# Designing a minibinder against a cyanobacterial single-stranded DNA-binding protein

A protein surface that mixes exposed aromatic rings with charged side chains poses a double problem. A binder must cover the rings with nonpolar atoms, yet every charge it shields from water needs a polar partner in return. The target here, a single-stranded DNA-binding protein from Cyanophyceae, presents such a surface to a 65-residue helical minibinder.

Target sequence: MTWATVTVCGYVAAKPTIRHFERGTVLCSFPVYVNRRKTEGDEVPPLKFQVEIWGNQAETAMNLLDKGARTTVTGRLDEDHYTDKEGQPATALKIRFAEVLDYGVKPAEEPAPASA

Starting binder sequence: SNDSPKEVKYELAAESMEALRPAGLGGWALNAFNSLFDGVENPTKAQIERAFRSFMRRVRRRLAQ

Predicted complex (target, then binder):
Amino acid sequence: MTWATVTVCGYVAAKPTIRHFERGTVLCSFPVYVNRRKTEGDEVPPLKFQVEIWGNQAETAMNLLDKGARTTVTGRLDEDHYTDKEGQPATALKIRFAEVLDYGVKPAEEPAPASA
Amino acid sequence: SNDSPKEVKYELAAESMEALRPAGLGGWALNAFNSLFDGVENPTKAQIERAFRSFMRRVRRRLAQ
């Protein structure tokens, strides 16, 4: 068996979700965007990773992370293949069995002022 | 259960990792559990659960020595 690990620092793109499995195990999942350096002449979309955290850290991540938080996570790099809403093949990058290395700080309370 | 065999495999891989993390063997346990399915196509949930119980029994016995 072979594997890859990845460590990323990025922004939580949506509120984390939690799922309870029948054996009592808990999974917290959330998307993280990692911005890329723009290349000349083109917009470069961010890298998107779906982070999956199991066990006690899953509950901690659910409680401490929210949309817009900066976080550093490490785990097993993987990908899933699926068919999108338009019937086209697509992939999702995953960070499985992840751990949070740094919960960071959420950027200042941006919603209070009207901002972009 | 609503879980697919793939999801059960991931759940039990995570359980193996978490069980052995205090001994510093979390990464090893994750790899060792997943390796049980090398060359096994489409294992059933029952096969995955049986493999997990057998794996954890062997590991716990060795750590008790």

All structures here are computed, as are the effects on binding drawn from them, and none has been checked by experiment.

In the starting model, the binder's first helix lies across target Phe21, Trp54 and Phe97, with target Arg19, Arg23 and Arg96 nearby. Its second helix meets target Met1, Trp3 and Arg76. Mutations always refer to the binder, and each variant is built on and compared with the running best, initially the starting design.

## The edge of the second helix

Ser35Glu leaves predicted binding essentially unchanged. Ser35 only grazes target Met1, and the glutamate finds no lasting partner, so this position seems to lie outside the working interface. The serine stays.

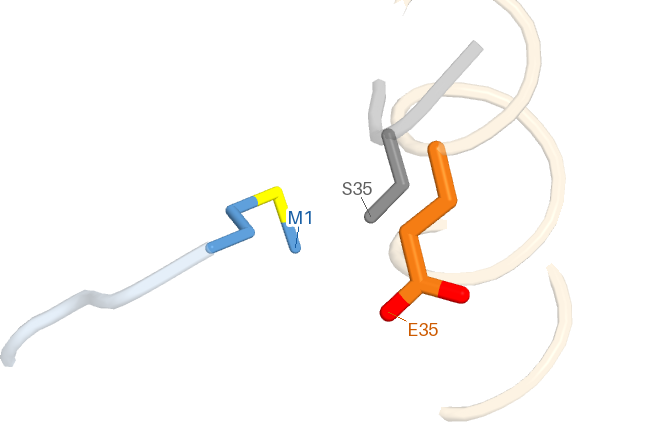
Ser35Glu is shown near target Met1, with the old side chain in gray, the new one in orange and target residues in blue, as in all the close-ups. The close-ups each come from a single predicted structure, whose polar contacts are dashed; only those that persist from model to model count as bonds in the text.

## The middle of the first helix

Glu11Lys with Phe52Met is expected to reduce affinity greatly. Binder Glu11 rests against target Phe21, Arg23, Thr25 and Trp54 and hydrogen-bonds to Thr25, while Phe52, in the third helix, only brushes target Arg23. The variant cannot be placed reliably on the target. Reversing a charge beside an arginine is a plausible cause, although Phe52Met could also disturb the binder's fold.

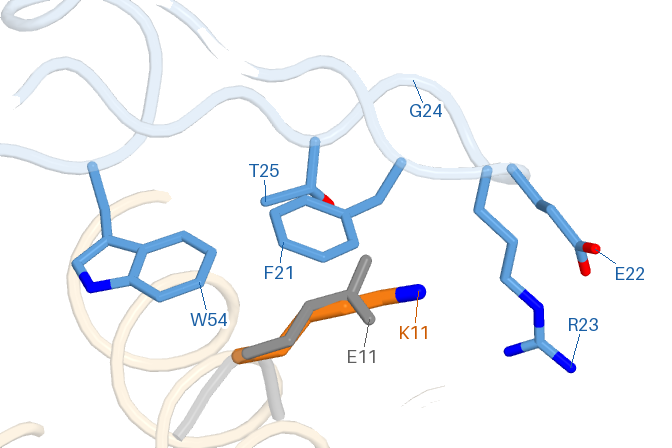
Glu11Lys is shown with target Phe21, Arg23, Thr25 and Trp54.

With Ala14Asn, the modelled interaction gets weaker. The methyl group of Ala14 sits against target Trp54 and Phe97, and the variant has no dependable binding geometry. Asparagine is larger, more polar and less suited to a helix, so it probably fits poorly against these rings.

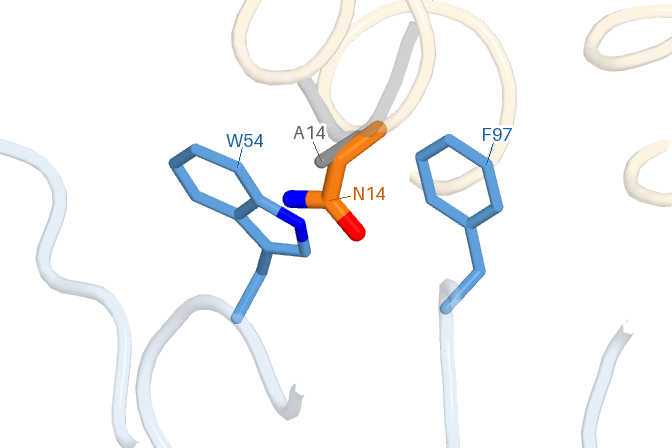
Ala14Asn is shown with target Trp54 and Phe97.

The combination of Glu11Pro and Leu12Ile is computed to be highly unfavorable. It replaces the glutamate that bonds to target Thr25 and a leucine that leans on target Arg23, and the resulting complex is too uncertain to read. Proline lacks the backbone NH that a helix needs, making it the likelier culprit, though the mutations are not separated.

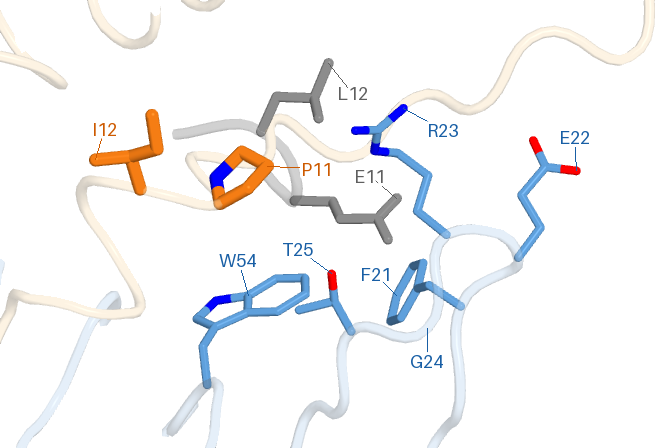
Glu11Pro and Leu12Ile are laid onto the earlier design's pose, near target Phe21, Arg23, Thr25 and Trp54.

Glu11Gln with Asn31Leu is expected to give a weaker binder. Glutamine keeps the shape of Glu11 but drops its charge. In the second helix, Asn31 touches target Met1 and Trp3 and hydrogen-bonds to target Arg76, a bond that a leucine side chain cannot make. No trustworthy placement emerges, and either loss could be responsible.

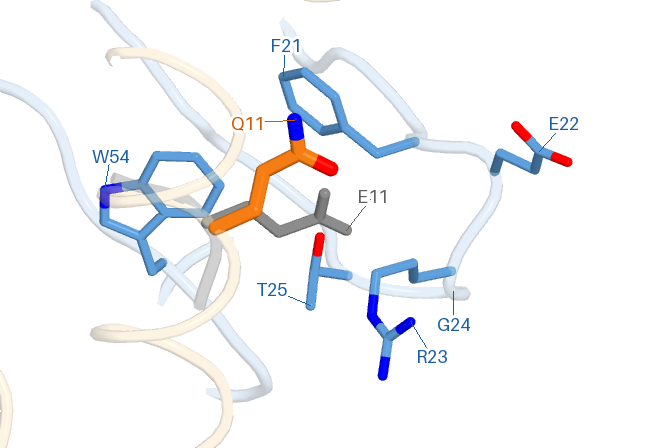
Glu11Gln is shown with target Phe21, Arg23, Thr25 and Trp54.

For Ala14Gly with Glu15Asp, the predicted effect is strongly negative. Glycine removes the methyl group facing target Trp54 and Phe97, and aspartate shortens a side chain that forms a salt bridge with target Arg23 and a hydrogen bond with target Thr25. The model does not settle on a binding mode. Both new residues are also poorer helix formers, which may add to the cost. The starting design remains the running best.

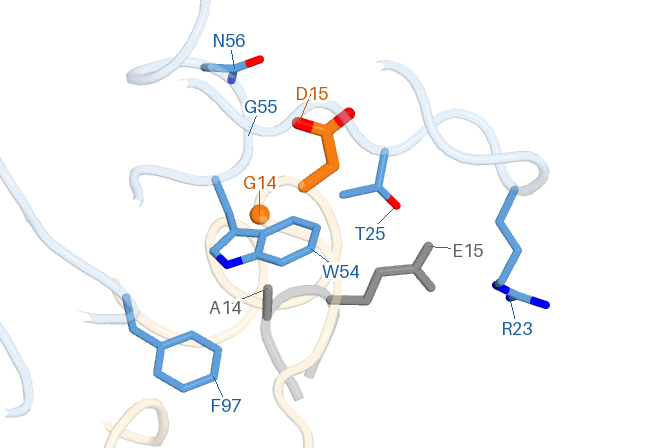
Ala14Gly and Glu15Asp are laid onto the earlier design's pose, near target Arg23, Thr25, Trp54 and Phe97.

Glu15Arg is expected to enhance affinity, and it becomes the running best. Position 15 gives up its salt bridge to target Arg23 but still hydrogen-bonds to target Thr25. Meanwhile binder Glu11 gains a salt bridge to Arg23, binder Glu7 settles against target Phe21, and binder Asp3 bonds to the backbone of target Glu22. One reading is that Glu15 competes with Glu11 for the same arginine, and that replacing it allows a better overall arrangement. A salt bridge is worth only as much as its advantage over the alternatives.

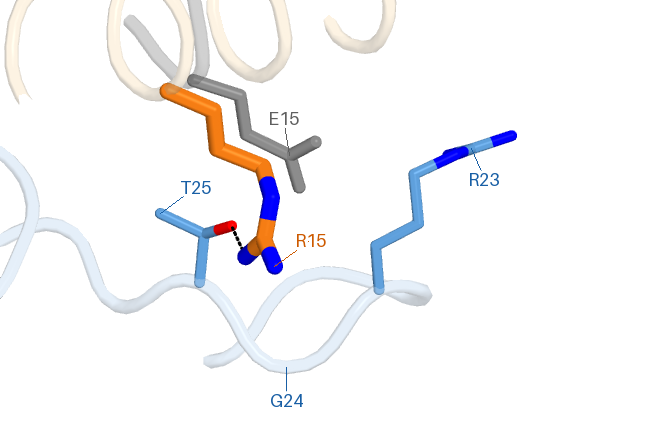
Glu15Arg is shown with target Arg23 and Thr25.

## The N-terminal loop and the Arg76–Phe97 patch

Asp3Glu with Lys9Phe makes no appreciable difference to predicted binding. The longer acid in the binder's N-terminal loop trades a salt bridge with target Arg19 for one with target Arg23, while binder Glu49 loses touch with Arg23. Neither lysine nor phenylalanine at position 9 holds a steady target contact. The exchange may simply be an even one, and the pair is not kept.

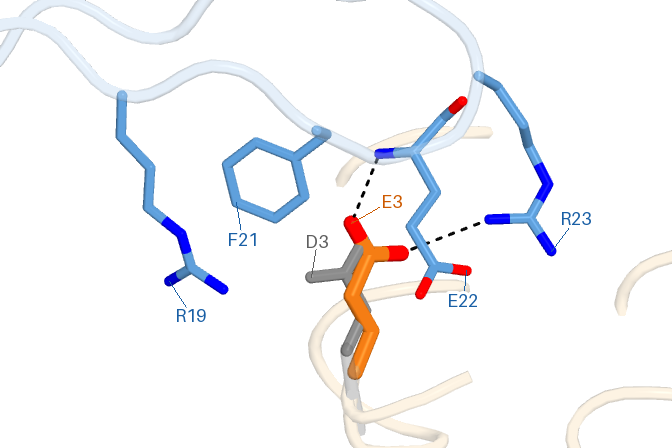
Asp3Glu is shown with target Arg19, Phe21, Glu22 and Arg23.

The modelled interaction becomes much weaker with Gly27Phe. Gly27, in the second helix, makes only glancing contact with target Arg76, whereas the new ring reaches target Thr5. Hydrogen bonds appear elsewhere, but binder Asp3 loses its contact with target Phe21. Such distant changes suggest that the bulky ring shifts the whole binder, at a spot where glycine allows a close approach.

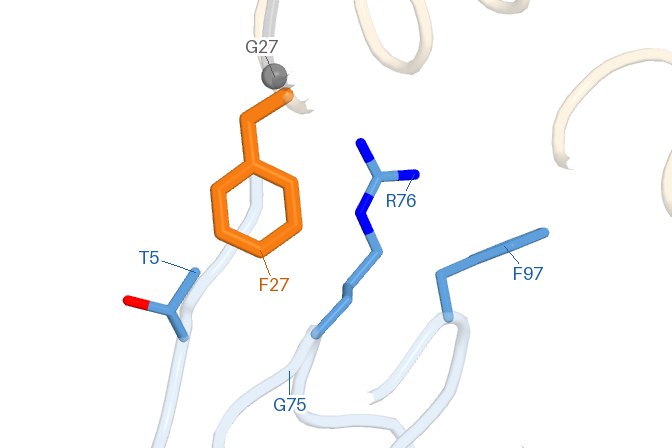
Gly27Phe is shown with target Thr5, Gly75, Arg76 and Phe97.

Ala13Met is computed to be roughly neutral. Both side chains lie against target Phe97. The backbone of binder Gly27 gains a hydrogen bond to target Arg76, while binder Asp3 slips off target Phe21. Position 13 apparently has room for a longer nonpolar group without profiting from it, and alanine is retained.

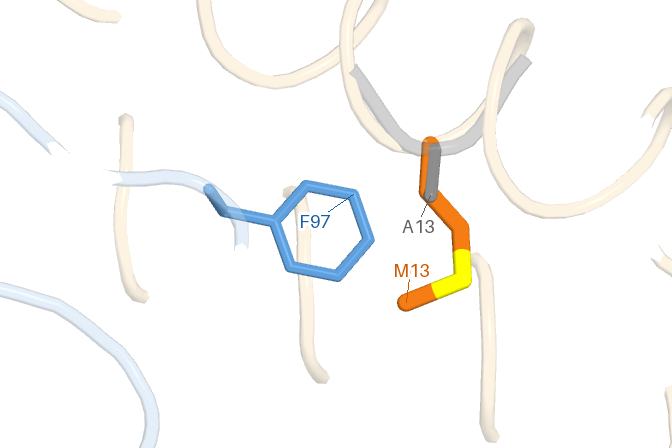
Ala13Met is shown with target Phe97.

## Around target Arg23 and Trp54

Leu12Val with Ala14Ser is expected to make a far weaker binder. Valine skims target Arg23 as leucine does in the running best, and serine still meets target Trp54 and Phe97. However, binder Glu11 loses both its salt bridge to Arg23 and its hydrogen bond to the backbone of target Thr25. A hydroxyl against the rings, or a β-branched residue in the helix, could unsettle this region, but the blame cannot be assigned to either alone.

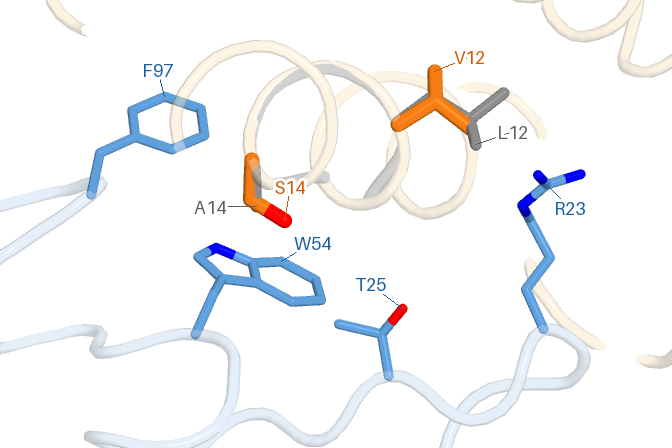
Leu12Val and Ala14Ser are shown with target Arg23, Thr25, Trp54 and Phe97.

Asp3Glu with Leu12Asp has a large negative predicted effect. Asp3 normally pairs with target Arg19 and Leu12 lies at the fringe of target Arg23, but the variant yields no credible complex. Since Asp3Glu is tolerated alongside Lys9Phe, suspicion falls on Leu12Asp. Leucine contributes little direct contact, so its role may be to support the helix and the binder's fold.

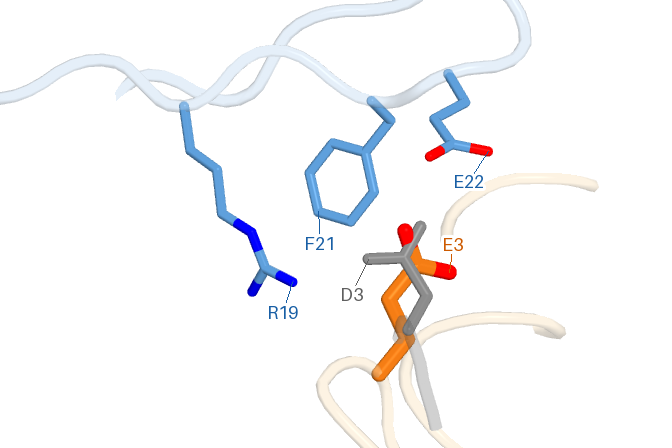
Asp3Glu is shown with target Arg19, Phe21 and Glu22.

Glu11Ile is expected to lower affinity sharply. Isoleucine still touches target Phe21, Thr25 and Trp54, but it cannot reproduce the salt bridge to target Arg23 or the hydrogen bonds to Thr25 and the neighboring backbone. Binder Asp3 also loses its hold on target Arg19, Phe21 and the Glu22 backbone. This single mutation indicates that nonpolar contact is not enough here, in line with the losses in every other variant that replaces Glu11. The running best still carries only Glu15Arg.

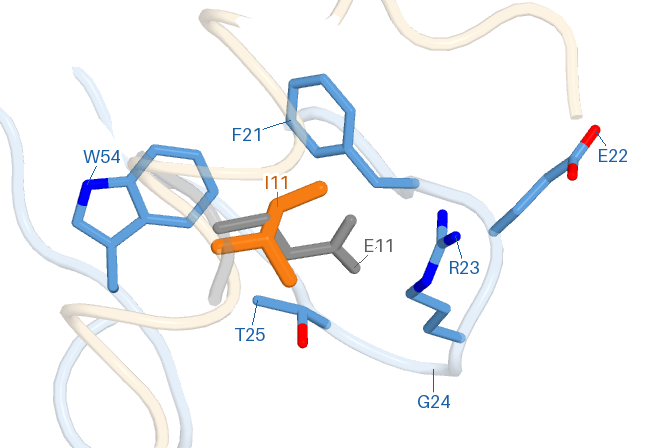
Glu11Ile is shown with target Phe21, Arg23, Thr25 and Trp54.

## The rim of the interface

Arg21Tyr is computed to be unfavorable. Binder Arg21, toward the end of the first helix, forms a salt bridge with target Glu99, and tyrosine replaces this with a hydrogen bond. The lost charge pairing might matter, or the rigid ring might suit this edge poorly; the contacts alone do not decide.

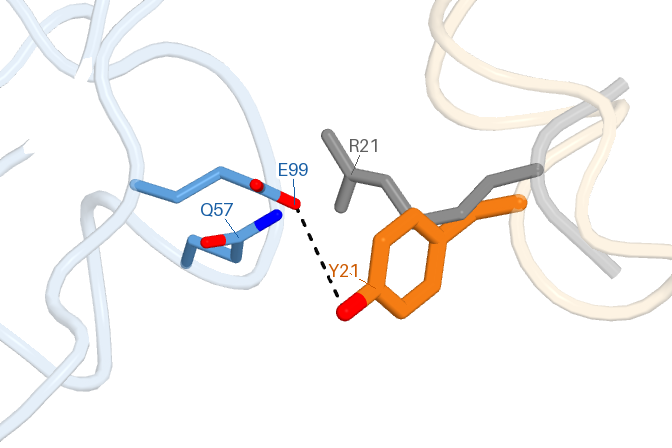
Arg21Tyr is shown with target Gln57 and Glu99.

With Asp3Glu and Asn34Asp, the modelled interaction gets stronger, and both mutations enter the running best. Glu3 again pairs with target Arg23 instead of Arg19, and Asp34, in the second helix, touches target Met1 as asparagine does. The backbone of binder Gly27 gains a hydrogen bond to target Arg76, and binder Lys6 moves away from the like-charged target Arg96, although binder Tyr10 and Glu11 each give up some contact. The earlier neutral result with Asp3Glu hints that Asp34 matters, but neither mutation is tested alone.

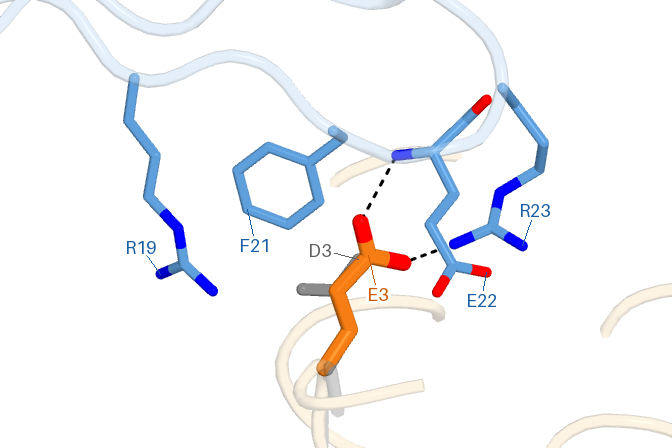
Asp3Glu is shown with target Arg19, Phe21, Glu22 and Arg23.

The predicted effect of Ser4Thr with Arg21Gln is positive, and both are carried forward. Neither serine nor threonine at position 4 has a stable target contact. Gln21 gives up the salt bridge and only grazes target Gln57 and Glu99, while binder Lys6 again lies near target Arg96. These contacts do not explain the gain. They do suggest that the bridge to Glu99 is dispensable, so its loss is unlikely to be the whole explanation for the tyrosine result.

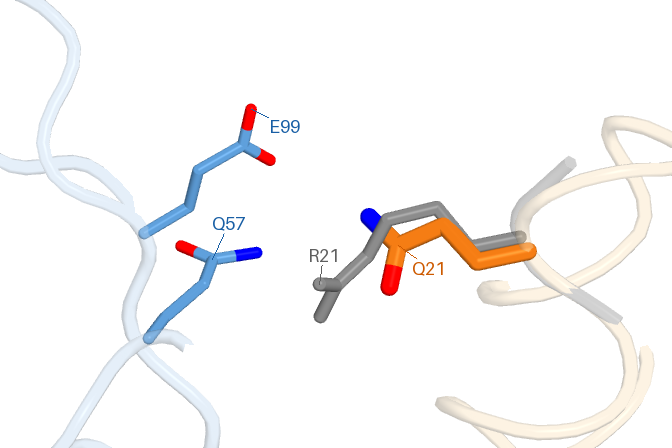
Arg21Gln is shown with target Gln57 and Glu99.

## The assembled interface

The best design overall carries Asp3Glu, Ser4Thr, Glu15Arg, Arg21Gln and Asn34Asp. It is expected to be a much stronger binder than the starting design, and its interface is modelled with confidence.

Final binder sequence: SNETPKEVKYELAARSMEALQPAGLGGWALNAFDSLFDGVENPTKAQIERAFRSFMRRVRRRLAQ

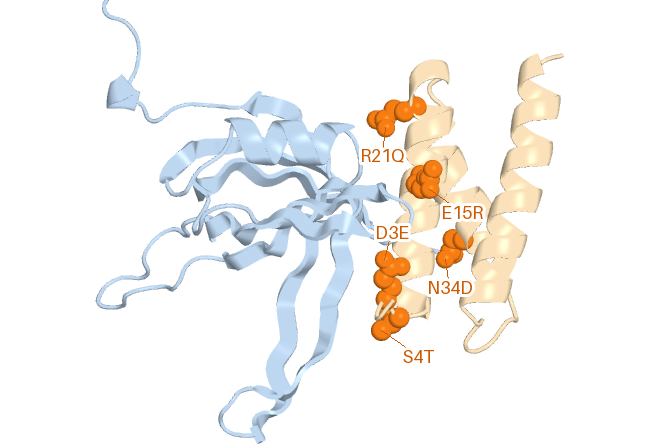
The whole final complex is shown with the target in pale blue, the binder in pale orange and the side chains that differ from the start as orange spheres.

The predictions favor a binder anchored by glutamate at position 11, which lies against target Phe21 and Trp54 while bonding to target Arg23 and Thr25. Binder Glu3 and Glu49 also pair with Arg23, Glu7 with target Arg19, and Lys6 with target Asp80. Even so, arginine is preferred to glutamate at position 15, so acids need to be placed selectively.

Target Phe97 is covered by binder Tyr10, Ala13, Ala14, Met17 and Leu30. Position 14, which also meets target Trp54, does best with alanine, while position 13 accepts methionine too. In the second helix, the favored design keeps Gly27 and Asn31 hydrogen-bonded to target Arg76, with Asp34 against target Met1. Glutamine serves at position 21, and positions 9 and 35 appear tolerant.

The predictions argue against removing the carboxylate at position 11, putting a polar residue or glycine at 14, and placing a large ring at 21 or 27. Less directly, they also discourage replacing Leu12 with residues less suited to a helix.